The target is an ArsR family transcriptional regulator.

Target sequence: MPKISTEKKDKIKEQIIFYLYSIFPKQIFTSDIAKELARDEEFIKDLLRDLEKNELVVKIKKNPQGTEYIRRSRWRISNKAHEIYQRSQKKSFTSEDI

Starting nanobody, numbered sequentially along the chain: QVQLVESGGGLVQSGDSLRLSCTASGRILSFLTVGWYRQAPGKRRELVADITRDGSTTYADSVKGRFTISRDNTKDTVYLQMNSLKPEDTAVYYCNARHRVLSVDYWGKGTQVTVSS

This is the structural model for those sequences.
Amino acid sequence: MPKISTEKKDKIKEQIIFYLYSIFPKQIFTSDIAKELARDEEFIKDLLRDLEKNELVVKIKKNPQGTEYIRRSRWRISNKAHEIYQRSQKKSFTSEDI
Amino acid sequence: QVQLVESGGGLVQSGDSLRLSCTASGRILSFLTVGWYRQAPGKRRELVADITRDGSTTYADSVKGRFTISRDNTKDTVYLQMNSLKPEDTAVYYCNARHRVLSVDYWGKGTQVTVSS
């Protein structure tokens, strides 16, 4: 198969971030992200690892009961990336300052 | 609303040095690619230098060897050290902070640098 360009990979990473932002703070499995984006799960997993390396997403290894999942990881947008992304989406707020 | 604040501009003589600073609150600059741009009257805004999160730098040919961009992530601050200033460096200097994947692009209001002969 031809190699996927860095530009195309960055676009798909943007889609992952947008989706995870929209459901924050919900954590979801790699397979659910892949299904949402209609992409191969192994490909999405590779992009998530790169996003994790760059601190844009966090991997959650434990279920809600605190037990570690052996085979599956959940993902969400990192708190810092969420804060930065949220600031870029807000409109200016006009208020009466005294 | 995010505010980038530039400082350190002024009026200097040819051959002098200046150091510009760009700040923001929180930890947002430490996550972003930060660049200095300049715009002289009647000219297009141009990239002067930028620095990535990991410290990789890019310089315009016109400033290589004279200007140095650096960052101090503990202070959430980016610097532009400008040495051997020339009248051609006269411009308003803008700080820019961006991230492709996060789709953010922030600008400061600019600081004037004027280099007299």

All structures and binding effects described here are computational predictions rather than measurements.

The first variant combines G26Y in CDR1 with V101R in CDR3, and predicted affinity decreases sharply from the starting design, the initial baseline. The nanobody's Gly26 only grazes target Lys80, while its Val101 rests against target Lys13 and Leu56. The variant has no reliable binding pose. Arginine may be unwelcome between a like charge and a hydrophobic side chain, although the tyrosine could also be responsible.

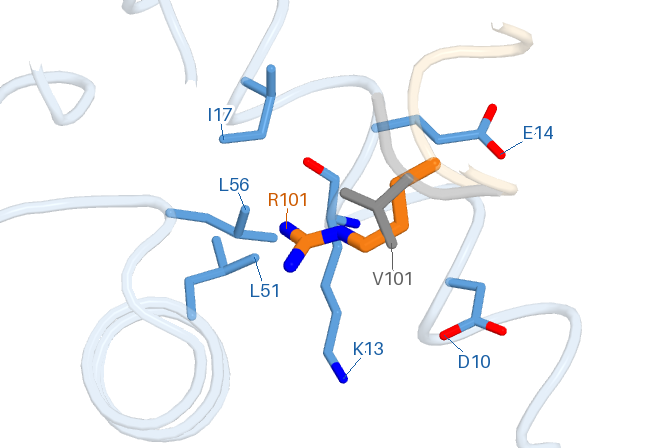
V101R is overlaid on the baseline pose near target Asp10, Lys13 and Leu56, with the old side chain gray, the new one orange and target residues blue. Each close-up shows one of several predicted models, with close polar atoms joined by dashes; the description keeps to bonds found in a majority of the models.

I28P, in CDR1, is predicted to be severely damaging. The nanobody's Ile28 lies against Ile84 on a target helix, and with proline the complex cannot be modelled confidently. Proline has less reach and restricts the backbone, so it may both weaken this hydrophobic contact and distort the loop.

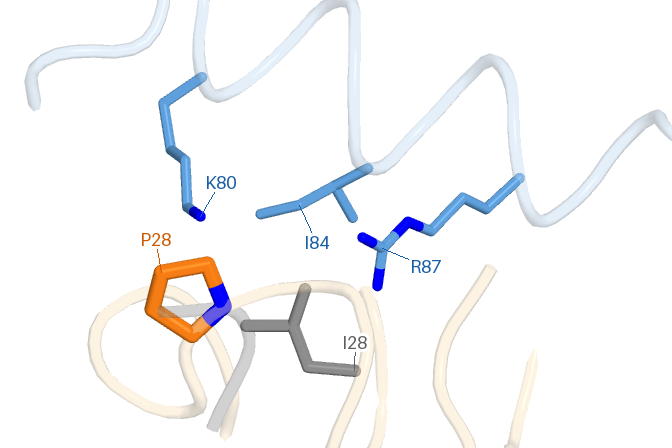
I28P is overlaid on the baseline pose beside target Lys80, Ile84 and Arg87.

Together, the CDR1 substitutions R27W and L32W are predicted to impair binding greatly. Both positions are peripheral: the nanobody's Arg27 brushes target Lys80, and its Leu32 brushes target Ile84. Such faint contacts do not explain why no dependable pose remains, though two large indole rings may disturb the loop's shape.

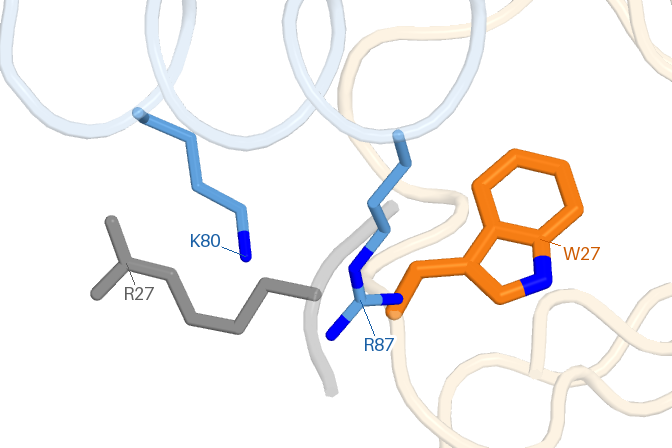
R27W is overlaid on the baseline pose near target Lys80 and Arg87.

With F31Y in CDR1 and R53A in CDR2, predicted affinity decreases. The nanobody's Phe31 spans target Glu55 and Leu56, in a loop, and Lys80 and Ile84, in a helix. Its Arg53 forms a salt bridge with target Glu55 and a hydrogen bond to the backbone of target Asn54. The variant's pose is uncertain. Tyrosine keeps the ring whereas alanine can make neither polar interaction, so the missing arginine is the likelier cause, though the two are not separated.

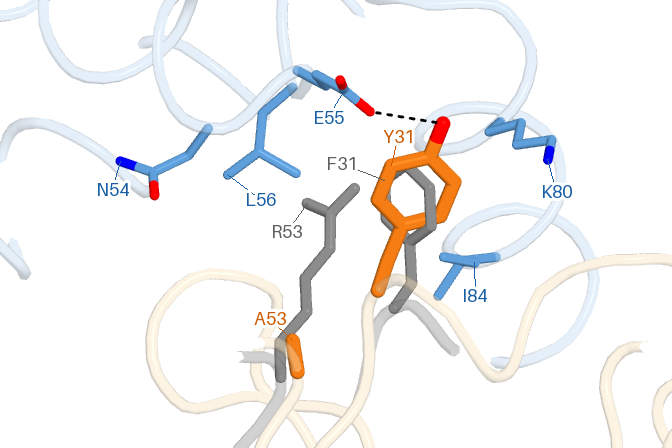
F31Y and R53A are shown with target Asn54, Glu55, Leu56, Lys80 and Ile84.

A variant carrying F31E, L32V and R53N is predicted to be highly damaging. It has no convincing pose. Glutamate replaces the nanobody's aromatic ring with a negative charge near target Glu55, while asparagine removes the positive charge that paired with that residue. Repulsion and lost packing are both plausible, and the share due to the shorter valine is unknown.

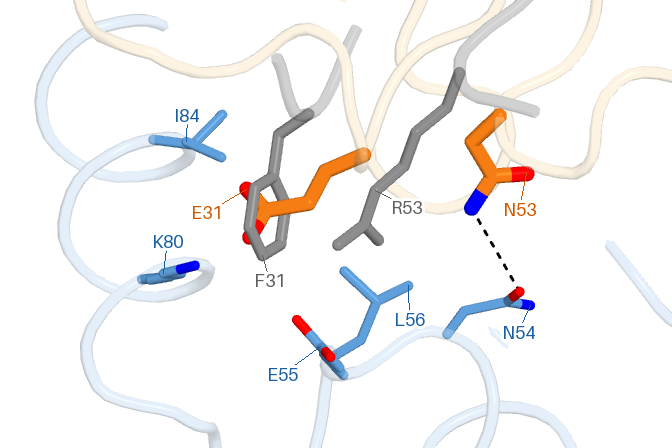
F31E and R53N are shown with target Asn54, Glu55, Leu56, Lys80 and Ile84.

Predicted affinity decreases steeply when R27S is paired with L102Y in CDR3. The nanobody's Arg27 has little contact to lose, but its Leu102 nestles among target Leu56, Ala81 and Ile84. No clear pose emerges. A rigid ring with a polar tip may fit this hydrophobic pocket poorly, though serine could contribute too.

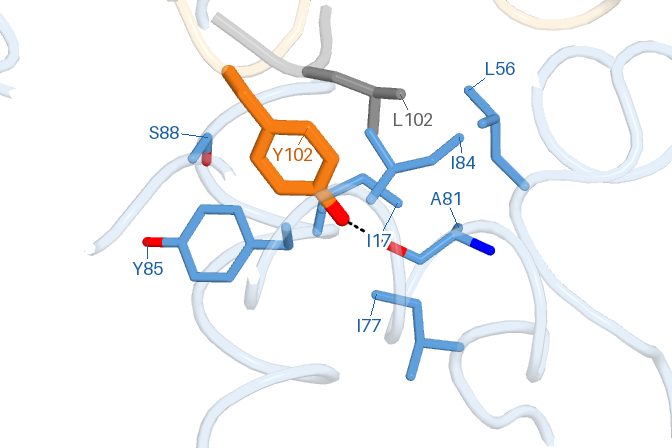
L102Y is shown among target Ile17, Leu56, Ala81, Ile84 and Tyr85.

The single substitution V101I is predicted to be advantageous. Like valine, the nanobody's new isoleucine contacts target Lys13 and Leu56, and it also reaches target Asp10. The extra methylene probably fills more space while preserving a branched, nonpolar shape. Charged target residues can support such packing because their side chains have hydrocarbon stems. This variant becomes the baseline.

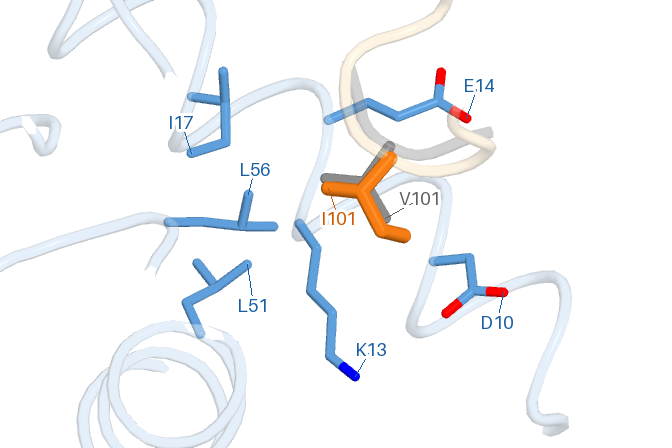
V101I is shown with target Asp10, Lys13, Ile17 and Leu56.

Adding S30K and T33S in CDR1 and S103R in CDR3 is predicted to impair binding severely. The nanobody's Ser30 and Thr33 have no persistent target contact, while its Ser103 hydrogen bonds to target Glu14. Arginine might seem a natural partner for glutamate, yet the variant lacks a reliable pose. The contacts do not reveal which substitution is responsible.

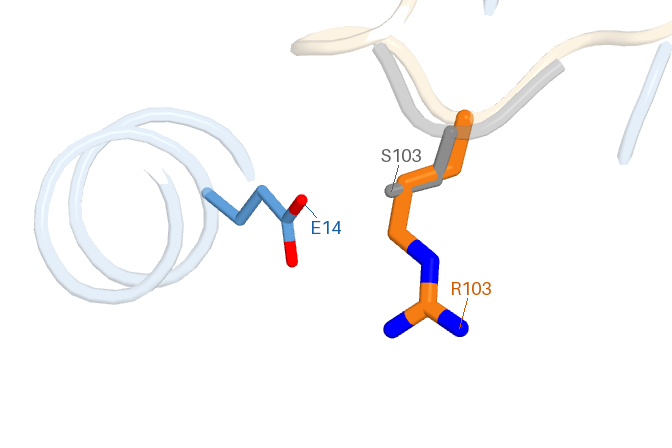
S103R is shown beside target Glu14.

For I101K with L102N, predicted affinity decreases greatly. In the baseline, the nanobody's Ile101 contacts target Asp10, Lys13 and Leu56, and its Leu102 is surrounded by target Leu56, Ala81, Ile84 and now Tyr85. No binding mode can be assigned with confidence. Burying charged or polar groups costs them their water, which this largely nonpolar surface probably cannot repay.

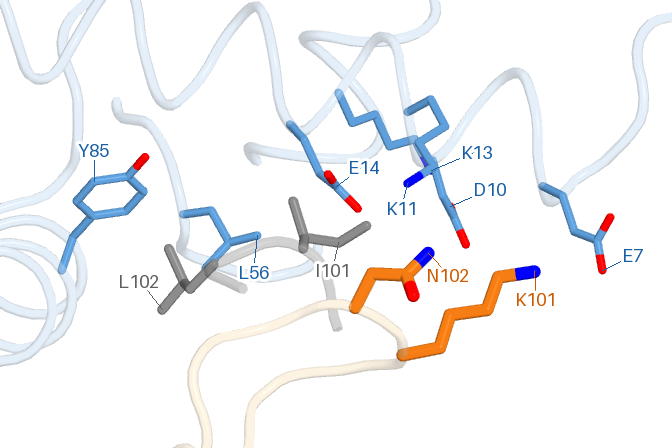
I101K and L102N are overlaid on the baseline pose near target Asp10, Lys13, Glu14, Leu56 and Tyr85.

L102Y on its own is predicted to be very damaging. The nanobody's leucine contacts with target Leu56, Ala81, Ile84 and Tyr85 give way to an uncertain pose. Tyrosine is therefore sufficient for a large predicted loss without R27S, probably because of its bulk, its flat shape or its hydroxyl.

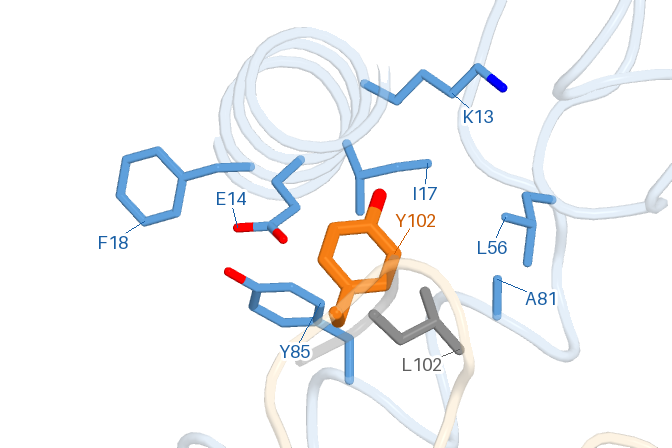
L102Y is overlaid on the baseline pose among target Ile17, Phe18, Leu56, Ala81 and Tyr85.

With L102G, predicted affinity also decreases sharply. Glycine offers no side chain to the target pocket and makes CDR3 more flexible, and no trustworthy pose is found. Since both enlarging and removing the leucine side chain fare badly, the pocket appears to need a close fit.

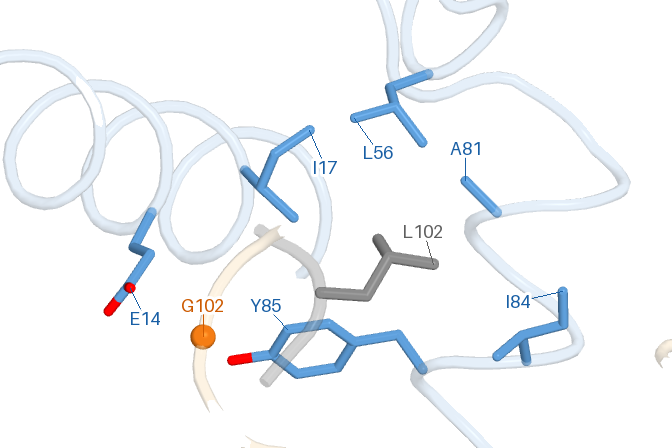
L102G is overlaid on the baseline pose among target Ile17, Leu56, Ala81, Ile84 and Tyr85.

The pair I101Q and L102F is predicted to impair binding substantially. The nanobody's two aliphatic residues share target Leu56, and their replacement again leaves the pose unresolved. Phenylalanine lacks tyrosine's hydroxyl, which hints that the ring itself fits poorly, but the polar glutamine next door could equally explain the loss.

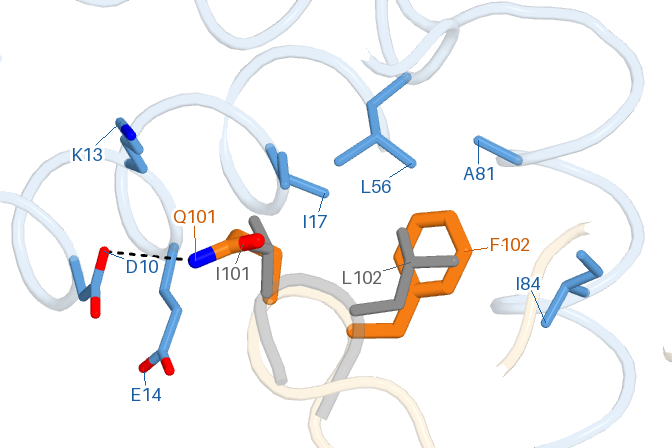
I101Q and L102F are shown with target Asp10, Lys13, Ile17, Leu56, Ala81 and Ile84.

R53P is predicted to be damaging. Where the nanobody's arginine bonds to the backbone of target Asn54 and pairs with target Glu55, proline makes no lasting contact. Backbone strain may play a part, but the loss of these interactions is common to all three variants that replace Arg53, suggesting that it is a useful polar anchor.

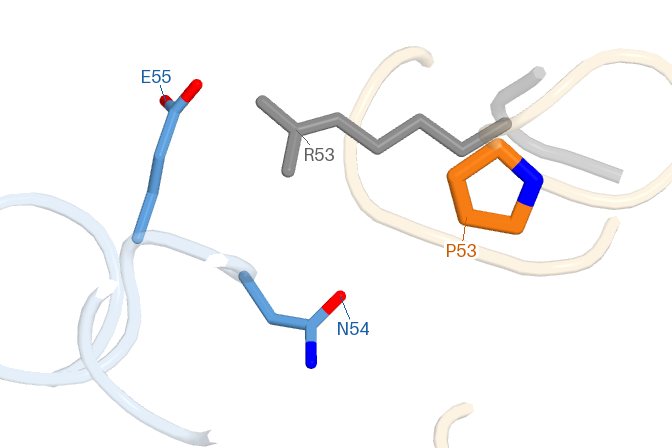
R53P is shown beside target Asn54 and Glu55.

Predicted affinity decreases with S103I. The nanobody's serine hydrogen bonds to target Glu14, whereas isoleucine merely leans against it. Nearby, the nanobody's Arg100 comes close to the like charge of target Lys13. Covering a carboxylate without offering a hydrogen bond may be costly, and the repulsion could add to that cost.

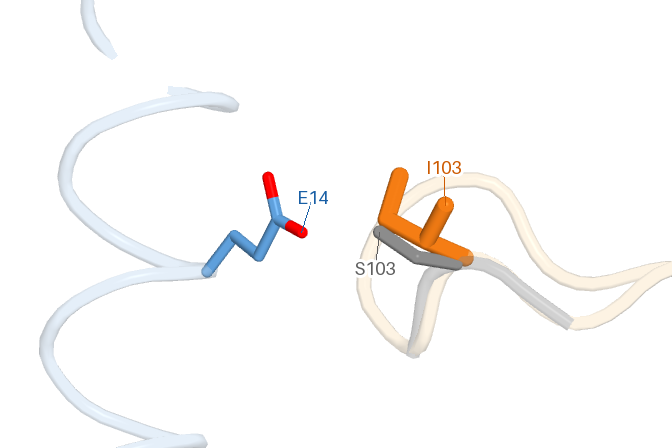
S103I is shown beside target Glu14.

Combining I28M in CDR1 with Y106D in CDR3 is predicted to improve binding. The nanobody's Met28 keeps the contact with target Ile84 and extends along the helix to Glu83 and Arg87. Its Asp106 has no steady contact, giving up the tyrosine's packing against target Ser88 and its hydrogen bonds to the backbone of target Ile84 and Ser88.

The interface also rearranges. The nanobody's Gln1 gains backbone-to-backbone hydrogen bonds with target Arg87 and Lys90, and its Arg100 gains a salt bridge with target Glu14. Meanwhile its Val2 packing and Ser25 backbone bond with target Arg87 disappear, as does its Ser103 bond to target Glu14. Methionine's flexible reach plausibly helps, but neither substitution can be credited alone. Both enter the baseline, alongside V101I.

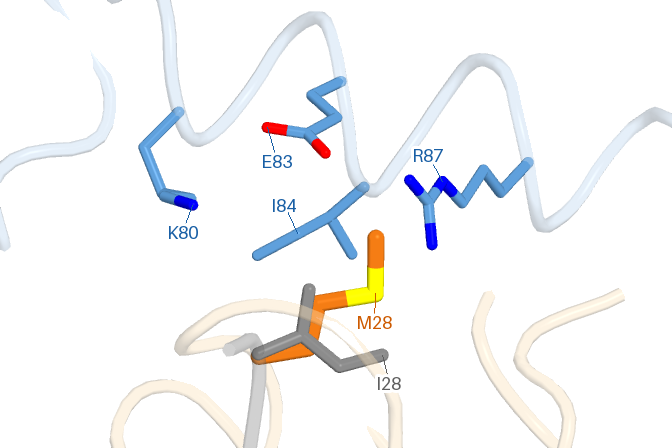
I28M is shown with target Lys80, Glu83, Ile84 and Arg87.

M28G with I101A is predicted to be strongly damaging. In this baseline, the nanobody's Met28 covers target Glu83, Ile84 and Arg87, while its Ile101 contacts target Lys13, Glu14, Ile17, Leu51 and Leu56. The variant has no credible pose, probably because trimming both side chains removes hydrophobic packing from two separate patches.

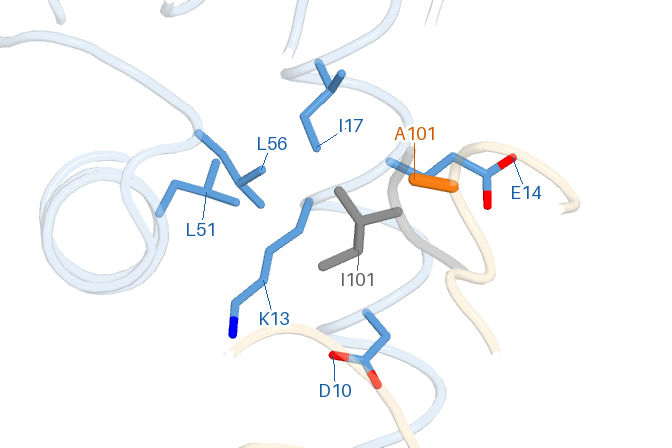
I101A is shown with target Lys13, Glu14, Ile17, Leu51 and Leu56.

With R27E, F31Y and S103Y together, predicted affinity increases. The nanobody's Glu27, like the arginine before it, only skims target Lys80. Its Tyr31 retains phenylalanine's packing against target Glu55, Lys80 and Ile84 and adds a hydrogen bond to Glu55. Its Tyr103 trades serine's backbone bond with target Ser88 for a hydrogen bond to target Glu14 and packing against Glu14 and Tyr85. A bond from the nanobody's Ser25 to target Arg87 is lost.

Each tyrosine offers both a packing surface and a hydroxyl for a carboxylate, which may explain the gain, although no substitution is isolated. The result also supports R53A as the cause of the earlier loss with F31Y. All three substitutions are kept.

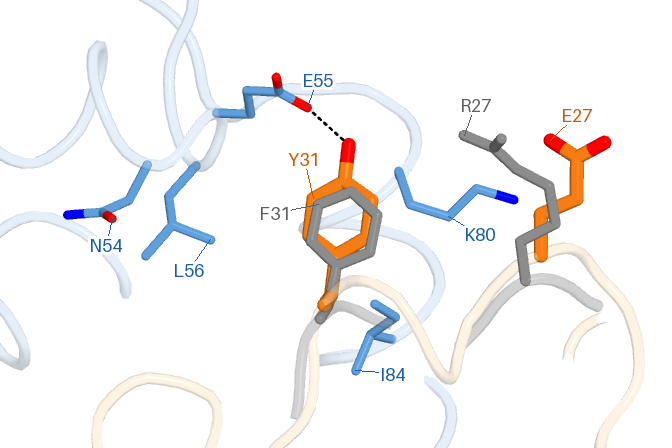
F31Y and R27E are shown with target Asn54, Glu55, Leu56, Lys80 and Ile84.

This variant is the best overall. It carries R27E, I28M, F31Y, V101I, S103Y and Y106D, has a confidently modelled interface, and is predicted to bind far better than the starting nanobody.

Final sequence: QVQLVESGGGLVQSGDSLRLSCTASGEMLSYLTVGWYRQAPGKRRELVADITRDGSTTYADSVKGRFTISRDNTKDTVYLQMNSLKPEDTAVYYCNARHRILYVDDWGKGTQVTVSS

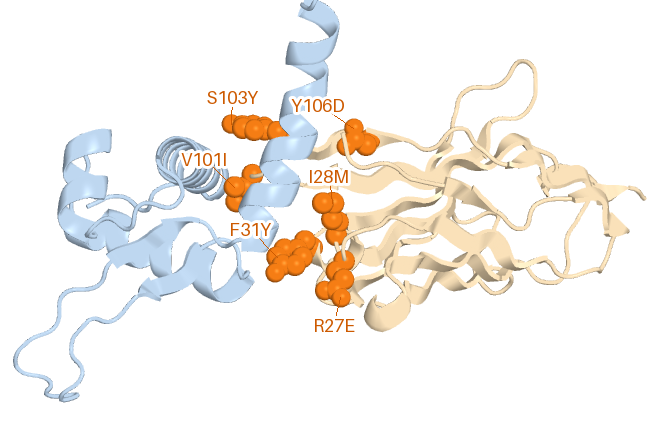
The whole final complex shows the target in pale blue and the nanobody in pale orange, with side chains that differ from the start as orange spheres.

Against this target, the predictions favor an aliphatic core in CDR3: isoleucine at nanobody position 101, against target Lys13, Ile17 and Leu56, and leucine at 102, among target Leu56, Ala81, Ile84 and Tyr85. In CDR1, they favor a long nonpolar side chain such as methionine at 28, lying across target Ile84, and an aromatic ring at 31.

Around this core, the favored nanobody side chains complement the target's acids: Arg53 and Tyr31 for target Glu55, Arg100 for target Asp10 and Glu14, and Tyr103 for target Glu14. The evidence is firmer for Arg53 than for the tyrosines, which arrive together, or Arg100, which is never varied. The predictions argue against proline at nanobody positions 28 and 53, tyrosine or glycine at 102, and isoleucine at 103. Less directly, from combined substitutions, they discourage small, polar or charged residues at 101 and 102, glycine at 28 and a negative charge at 31.